Side-chain swaps in a nanobody against a bacterial plasmid stabilization protein

The target is a bacterial plasmid stabilization protein: MGLAELELHPEAVAEAKATREWYAERSPRAAARFVIELDGALGRIREFPDLWPSYLHGTRRCLLHHFPYQIVYRQLDDVIQVVAVAHCRRRPGYWRHR

Starting nanobody, numbered sequentially along the chain: QLQLVESGGGLVQPGGSLRLSCEASGFISSGNLTYWYRQAPGKQRELVAFITSRGLTDYADSVKGRFTISRDNAKNTVYLQMNSLRPEDTAIYYCAKIELRGDDEYEYWGKGTPVTVSS

Predicted starting complex, target first:
């Protein structure tokens, strides 16, 4: 039995990269921690896609523990699509047209 | 507790290729990140690429499309394939690994492997 395929929307990839770069300019240590925590959360979502709370527009969200960021994703048939890597203070649902 | 051994550096002409290897001895937790830095004389250390334990990767803009980071879990080795090398890629390349255990951070560095791109 294989895990469901996980894909990041191009704009979610861009958000993750911009966030890492923002932290890297301030604290290389924080940037590394963000990437490691993001990677772990993506793995848990892939492994257990139904354990995370329902959210807006048919998505679910997984909050990072040490950063004010959330992973917003949806399940599409055999694929898990990450639609956003979003700061928790951004307008809810800004990613809804992705 | 963890040791990193780099190899594969050397002298190469512009347009050439090199493959750097970073072999880890010992075991590390799943919450880790491996990256390559480089540092040219008189310049600040620059992040080149990173790869997570689950394969998430990214690259500096200056090397995107030319360099590829990859891993071989069976050999505990991370590779940096460097193609289309340019004189500005000349630097000492360092492998580093960051491991998080709870709130603690452990950082390991290799000794560096020199790369010279010159005609």
């Amino acid at each position: 039995m294989g895990l469901a395929e996980l894909e990041l929307h191009p704009e979610a990839v861009a958000e993750a990269k911009a966030t890492r770069e923002w932290y890297a300019e301030r604290s290389p240590r924080a940037a590394a921690r963000f990437v490691i925590e993001l990677d772990g959360a993506l793995g848990r979502i892939r492994e257990f896609p139904d354990l995370w709370p329902s959210y807006l527009h048919g998505t679910r969200r997984c909050l990072l523990h040490h950063f004010p960021y959330q992973i917003v994703y949806r399940q599409l048939d055999d694929v898990i699509q990450v639609v956003a890597v979003a700061h928790c203070r951004r307008r809810p649902g800004y990613w809804r047209h992705r | 507790q963890l040791q990193l051994v780099e190899s594969g550096g050397g002298l190469v002409q512009p347009g050439g290729s090199l493959r750097l290897s970073c072999e880890a001895s010992g075991f590390i937790s799943s919450g880790n990140l491996t990256y390559w830095y480089r540092q040219a004389p008189g310049k600040q250390r620059e992040l080149v690429a990173f790869i997570t334990s689950r394969g998430l990767t990214d690259y500096a803009d200056s090397v995107k499309g030319r360099f590829t980071i990859s891993r071989d879990n069976a050999k505990n080795t991370v590779y940096l394939q460097m193609n289309s090398l340019r004189p500005e890629d000349t630097a000492i390349y360092y492998c580093a690994k960051i491991e998080l255990r709870g709130d603690d951070e452990y950082e390991y560095w290799g000794k560096g492997t020199p790369v010279t791109v010159s005609s």

All structures and changes in binding described here come from computation, not experiment.

The first candidate pairs the binder swaps R54K and D103W and is predicted to impair binding severely. In the starting baseline, R54 grips target D39 through a salt bridge and a backbone hydrogen bond and lies against target G43, while D103 makes a backbone hydrogen bond to target R33. The candidate cannot be placed reliably on the target, and neither swap can be blamed alone.

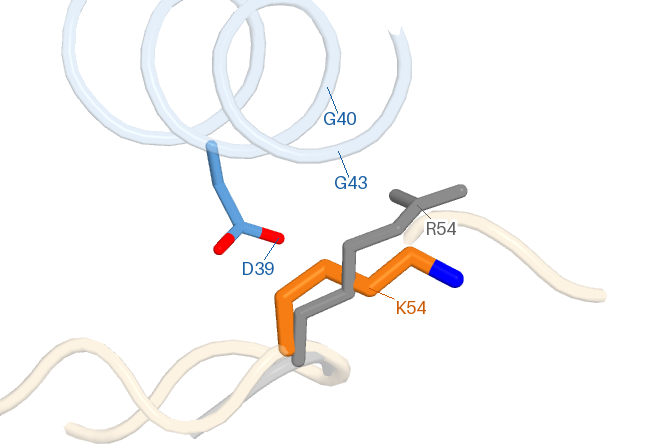
R54K overlaid on the baseline pose, with the old side chain in gray, the new in orange, and target D39, G40 and G43 in blue. Here and below, any dashes link polar atoms that lie close in one sampled model; only those that persist from model to model count as bonds in the text.

Combining G55K and G102Y leaves predicted binding about the same, and the baseline stands. Binder position 55 only grazes target D39 with either residue, and Y102 loses the glycine's marginal contact with target R33. Neither added side chain appears to find a partner.

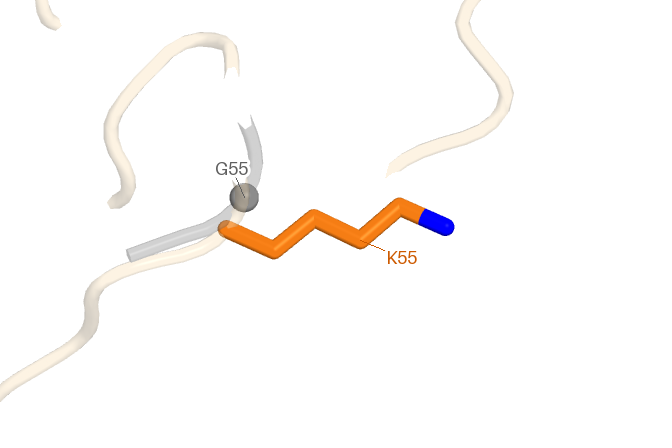
G55K, with no target residue near enough to be drawn.

D103Y alone is also expected to make little difference and is not kept. A backbone hydrogen bond to target R33 gives way to packing against target H66, perhaps an even trade. Tolerance of an aromatic ring here casts suspicion on R54K in the first candidate, although tryptophan is larger than tyrosine.

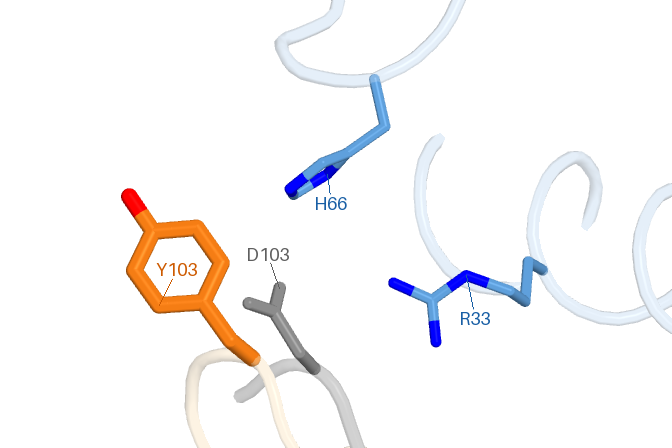
D103Y with target R33 and H66.

N32D with E105D is predicted to improve binding and becomes the baseline. Binder position 32 stays at the fringe of target I36. The shorter acid at 105 keeps its packing and salt bridge with target R29 and adds a bridge to target R33. Elsewhere, binder L56 settles against target L38, and binder Y59 gains a backbone hydrogen bond to target K17, so the benefit may reflect a broader adjustment of fit.

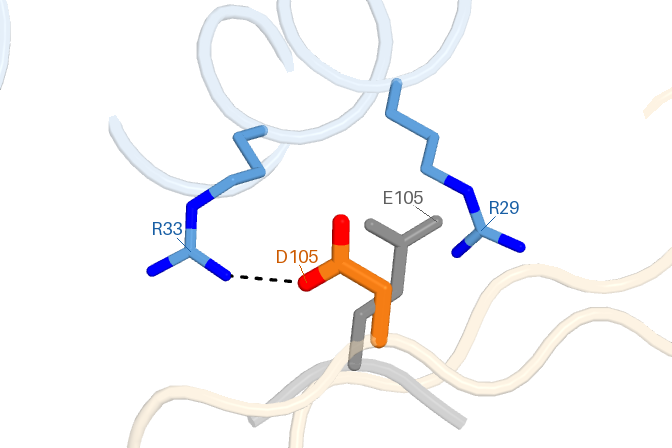
E105D with target R29 and R33.

Y59W is expected to reduce affinity and is dropped. The backbone hydrogen bond to target K17 disappears, leaving only a glancing contact. Since that bond involves the main chain, the larger ring may act indirectly, by altering how this stretch of CDR2 sits.

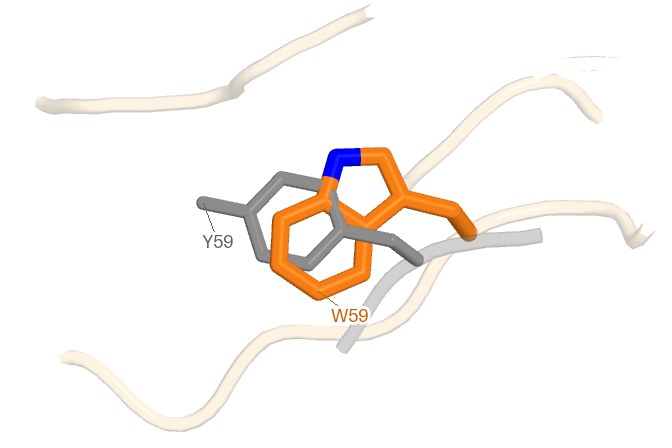
Y59W, with no target residue within drawing range.

The candidate carrying L33Y and I98V is far inferior by the score. In the baseline, binder L33 rests on target A32 and I36, and binder I98 also meets A32; after the swaps, no dependable pose emerges. Tyrosine may crowd this nonpolar patch, or valine may fall short of it.

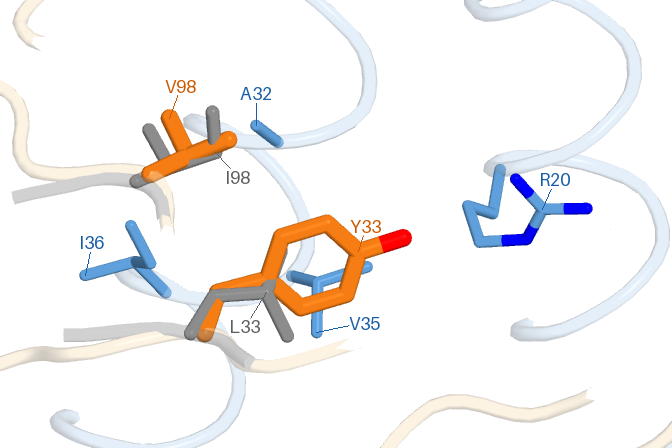
L33Y and I98V with target R20, A32, V35 and I36.

Together, G31R and F50L are predicted to strengthen binding, and both are carried forward. R31 replaces a faint contact with target I36 by a position near the like-charged target R33. L50 still lies against target R20 but loses the phenylalanine's contact with target V35. Binder S53 gains a hydrogen bond to target D39, while binder D58 approaches another acid, target E21. These mixed changes do not readily explain the gain or assign it to either swap.

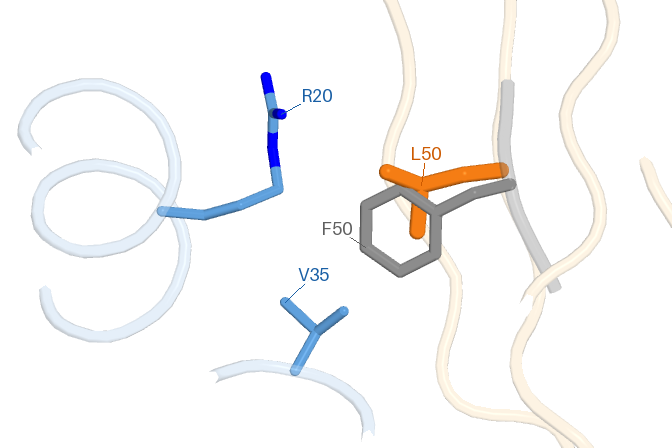
F50L with target R20 and V35.

T52N plus Y59D is expected to hurt greatly. Baseline T52 fits against target V35 and D39 and hydrogen-bonds to the latter, while Y59 has its backbone bond to target K17. The candidate has no trustworthy pose. Asparagine lacks threonine's methyl group and aspartate replaces a ring with a charge, so either could be responsible.

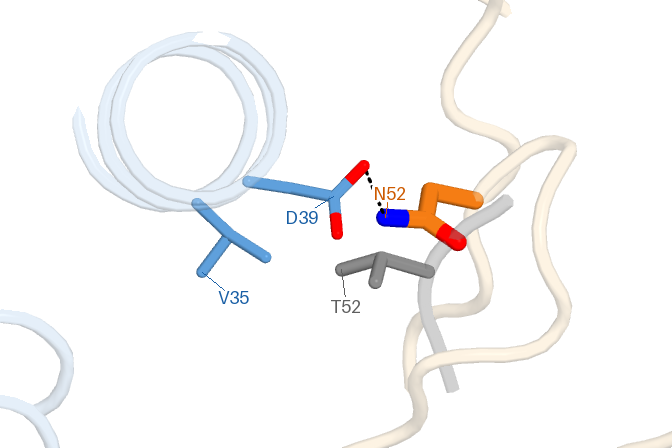
T52N with target V35 and D39.

L56I is predicted to weaken binding and is set aside. The side chain shifts from target L38 to target D39 and L42, and binder D105 loses its salt bridge to target R33. Branching closer to the backbone may change how the nanobody seats, even though size and hydrophobicity are preserved.

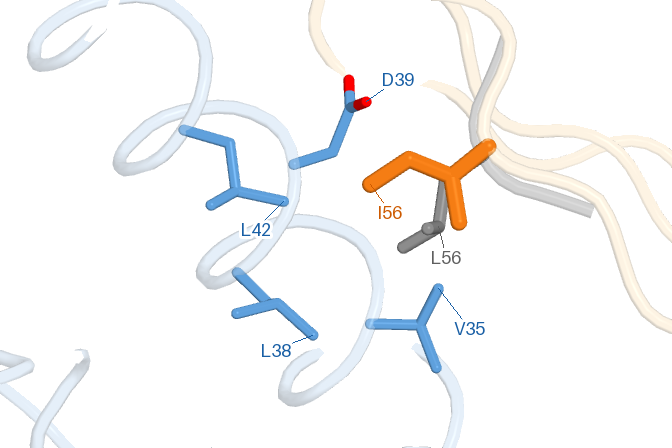
L56I with target V35, L38, D39 and L42.

The reversion D32N has essentially no effect on predicted affinity, so the baseline retains D32. Either residue merely brushes target I36. This suggests that E105D supplied the earlier gain from the pair, though the background has since changed.

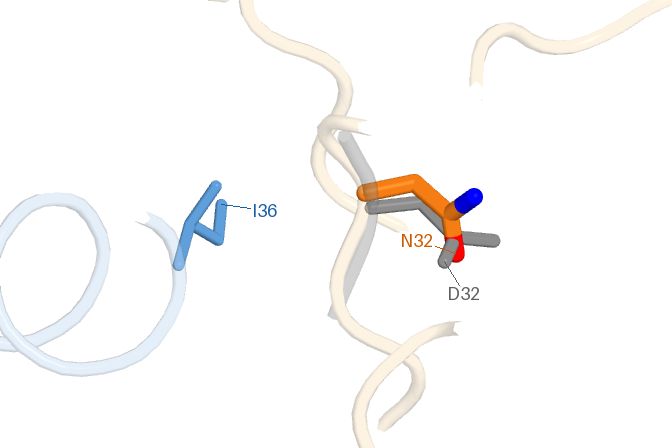
D32N with target I36.

By the score, L100Q is inferior to the baseline. Glutamine contacts target R33 and I36 just as leucine does, and binder R31 is no longer close to R33, so the contacts show no obvious penalty. A plausible reason is that a polar amide covers the nonpolar I36 less favorably.

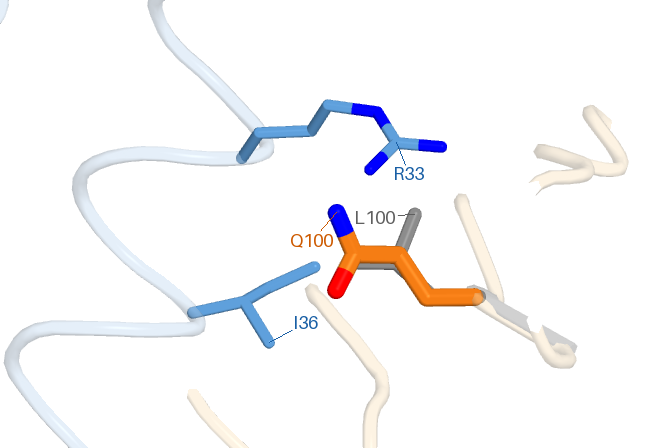
L100Q with target R33 and I36.

S53Y is expected to enhance affinity and joins the baseline. Tyrosine gives up the serine's hydrogen bond to target D39 and scarcely reaches that residue. Binder Y59 also loses its backbone bond to target K17, and binder K64 comes near the same lysine. The contacts do not account for the gain, but they suggest that neither hydrogen bond is essential.

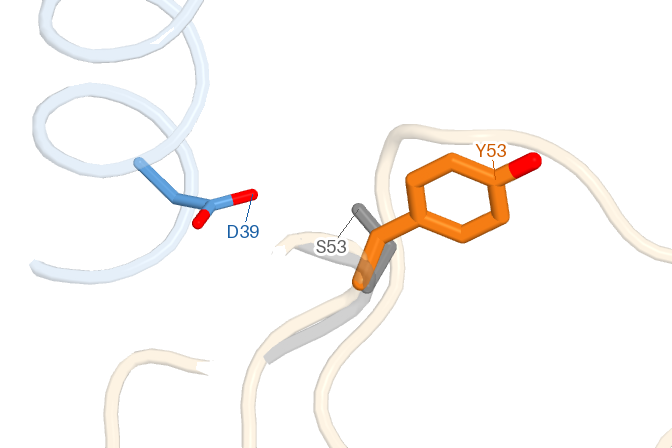
S53Y with target D39.

Introducing L33Y with T52I is predicted to weaken binding sharply. Baseline L33 covers target A32, V35 and I36, and T52 touches V35 while hydrogen-bonding to target D39. No reliable arrangement is found for the candidate. Isoleucine lacks the threonine hydroxyl, and tyrosine may again be too bulky, but the two effects cannot be separated.

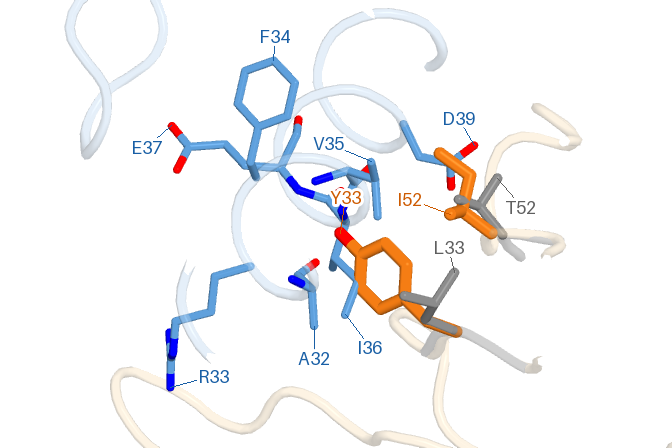
L33Y and T52I overlaid on the baseline pose, with target residues including A32, V35, I36 and D39.

D104A with D105M is level with the baseline by the score and is not adopted. A104 loses a marginal contact with target R33. M105 lies along target R29 and R33 in place of the salt bridges, binder I98 gains contact with target A32, and binder D103 loses a backbone hydrogen bond to R29. Packing against the arginines' aliphatic stems may offset the lost charge pairing.

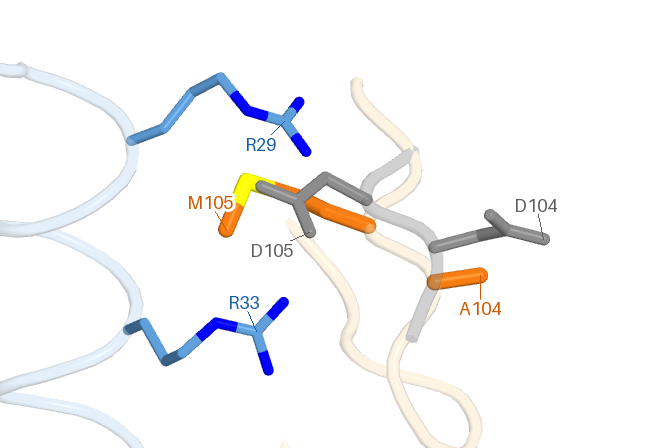
D104A and D105M with target R29 and R33.

The pair T52I and Y53N is expected to reduce affinity drastically. The candidate cannot be positioned with confidence. Baseline Y53 hardly meets target D39, whereas T52 hydrogen-bonds to it and also contacts target V35. Losing the threonine is therefore a plausible cause, although the pair also removes the favorable tyrosine.

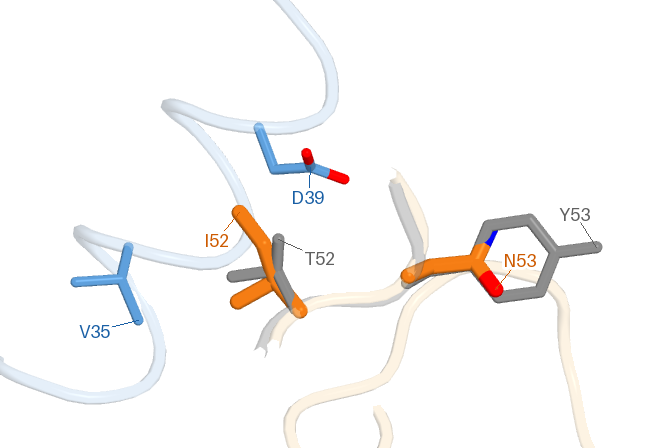
T52I and Y53N with target V35 and D39.

L100I is predicted neither to help nor to hurt, and leucine stays. Both isomers rest against target R33 and I36. Taken with L100Q, this suggests that nonpolar character matters more here than exact shape.

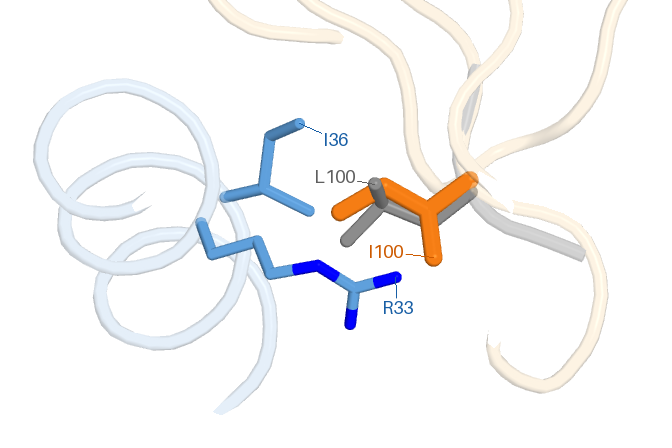
L100I with target R33 and I36.

The best design carries G31R, N32D, F50L, S53Y and E105D, has a confidently modelled interface, and is predicted to bind far better than the starting nanobody: QLQLVESGGGLVQPGGSLRLSCEASGFISSRDLTYWYRQAPGKQRELVALITYRGLTDYADSVKGRFTISRDNAKNTVYLQMNSLRPEDTAIYYCAKIELRGDDDYEYWGKGTPVTVSS

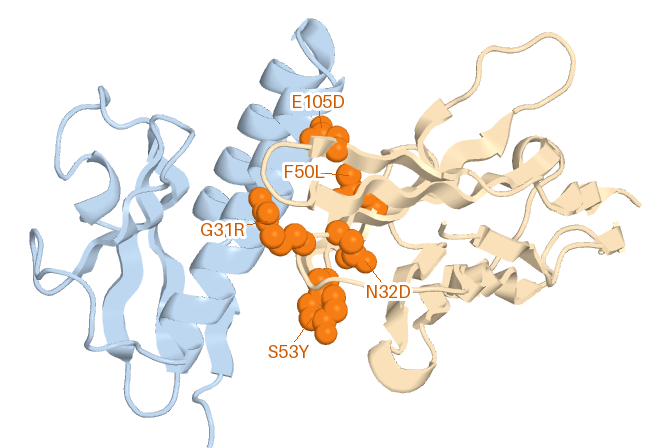
The whole final complex, with the target in pale blue, the binder in pale orange and the side chains that differ from the start as orange spheres.

The predictions favor a binder that covers the target's helical A32, V35, I36 and L38 with aliphatic side chains: leucine at binder positions 33 and 56, and leucine or isoleucine at 100. Beside this patch, binder T52 and R54 hold target D39 with a small hydroxyl-bearing side chain and a positive charge. Binder D58 and D61 pair with target K17, while binder D103 and D105 engage target R29 and R33. Aspartate appears preferable to glutamate at 105, although methionine is tolerated alongside D104A. Tyrosine at 53 and the combination of R31 and L50 are also favored, for reasons the contacts leave unclear.

The predictions disfavor glutamine at binder position 100, isoleucine at 56 and tryptophan at 59. Every candidate that alters L33, T52 or R54 fares far worse, always with a second swap present, so the cautious choice is to preserve all three.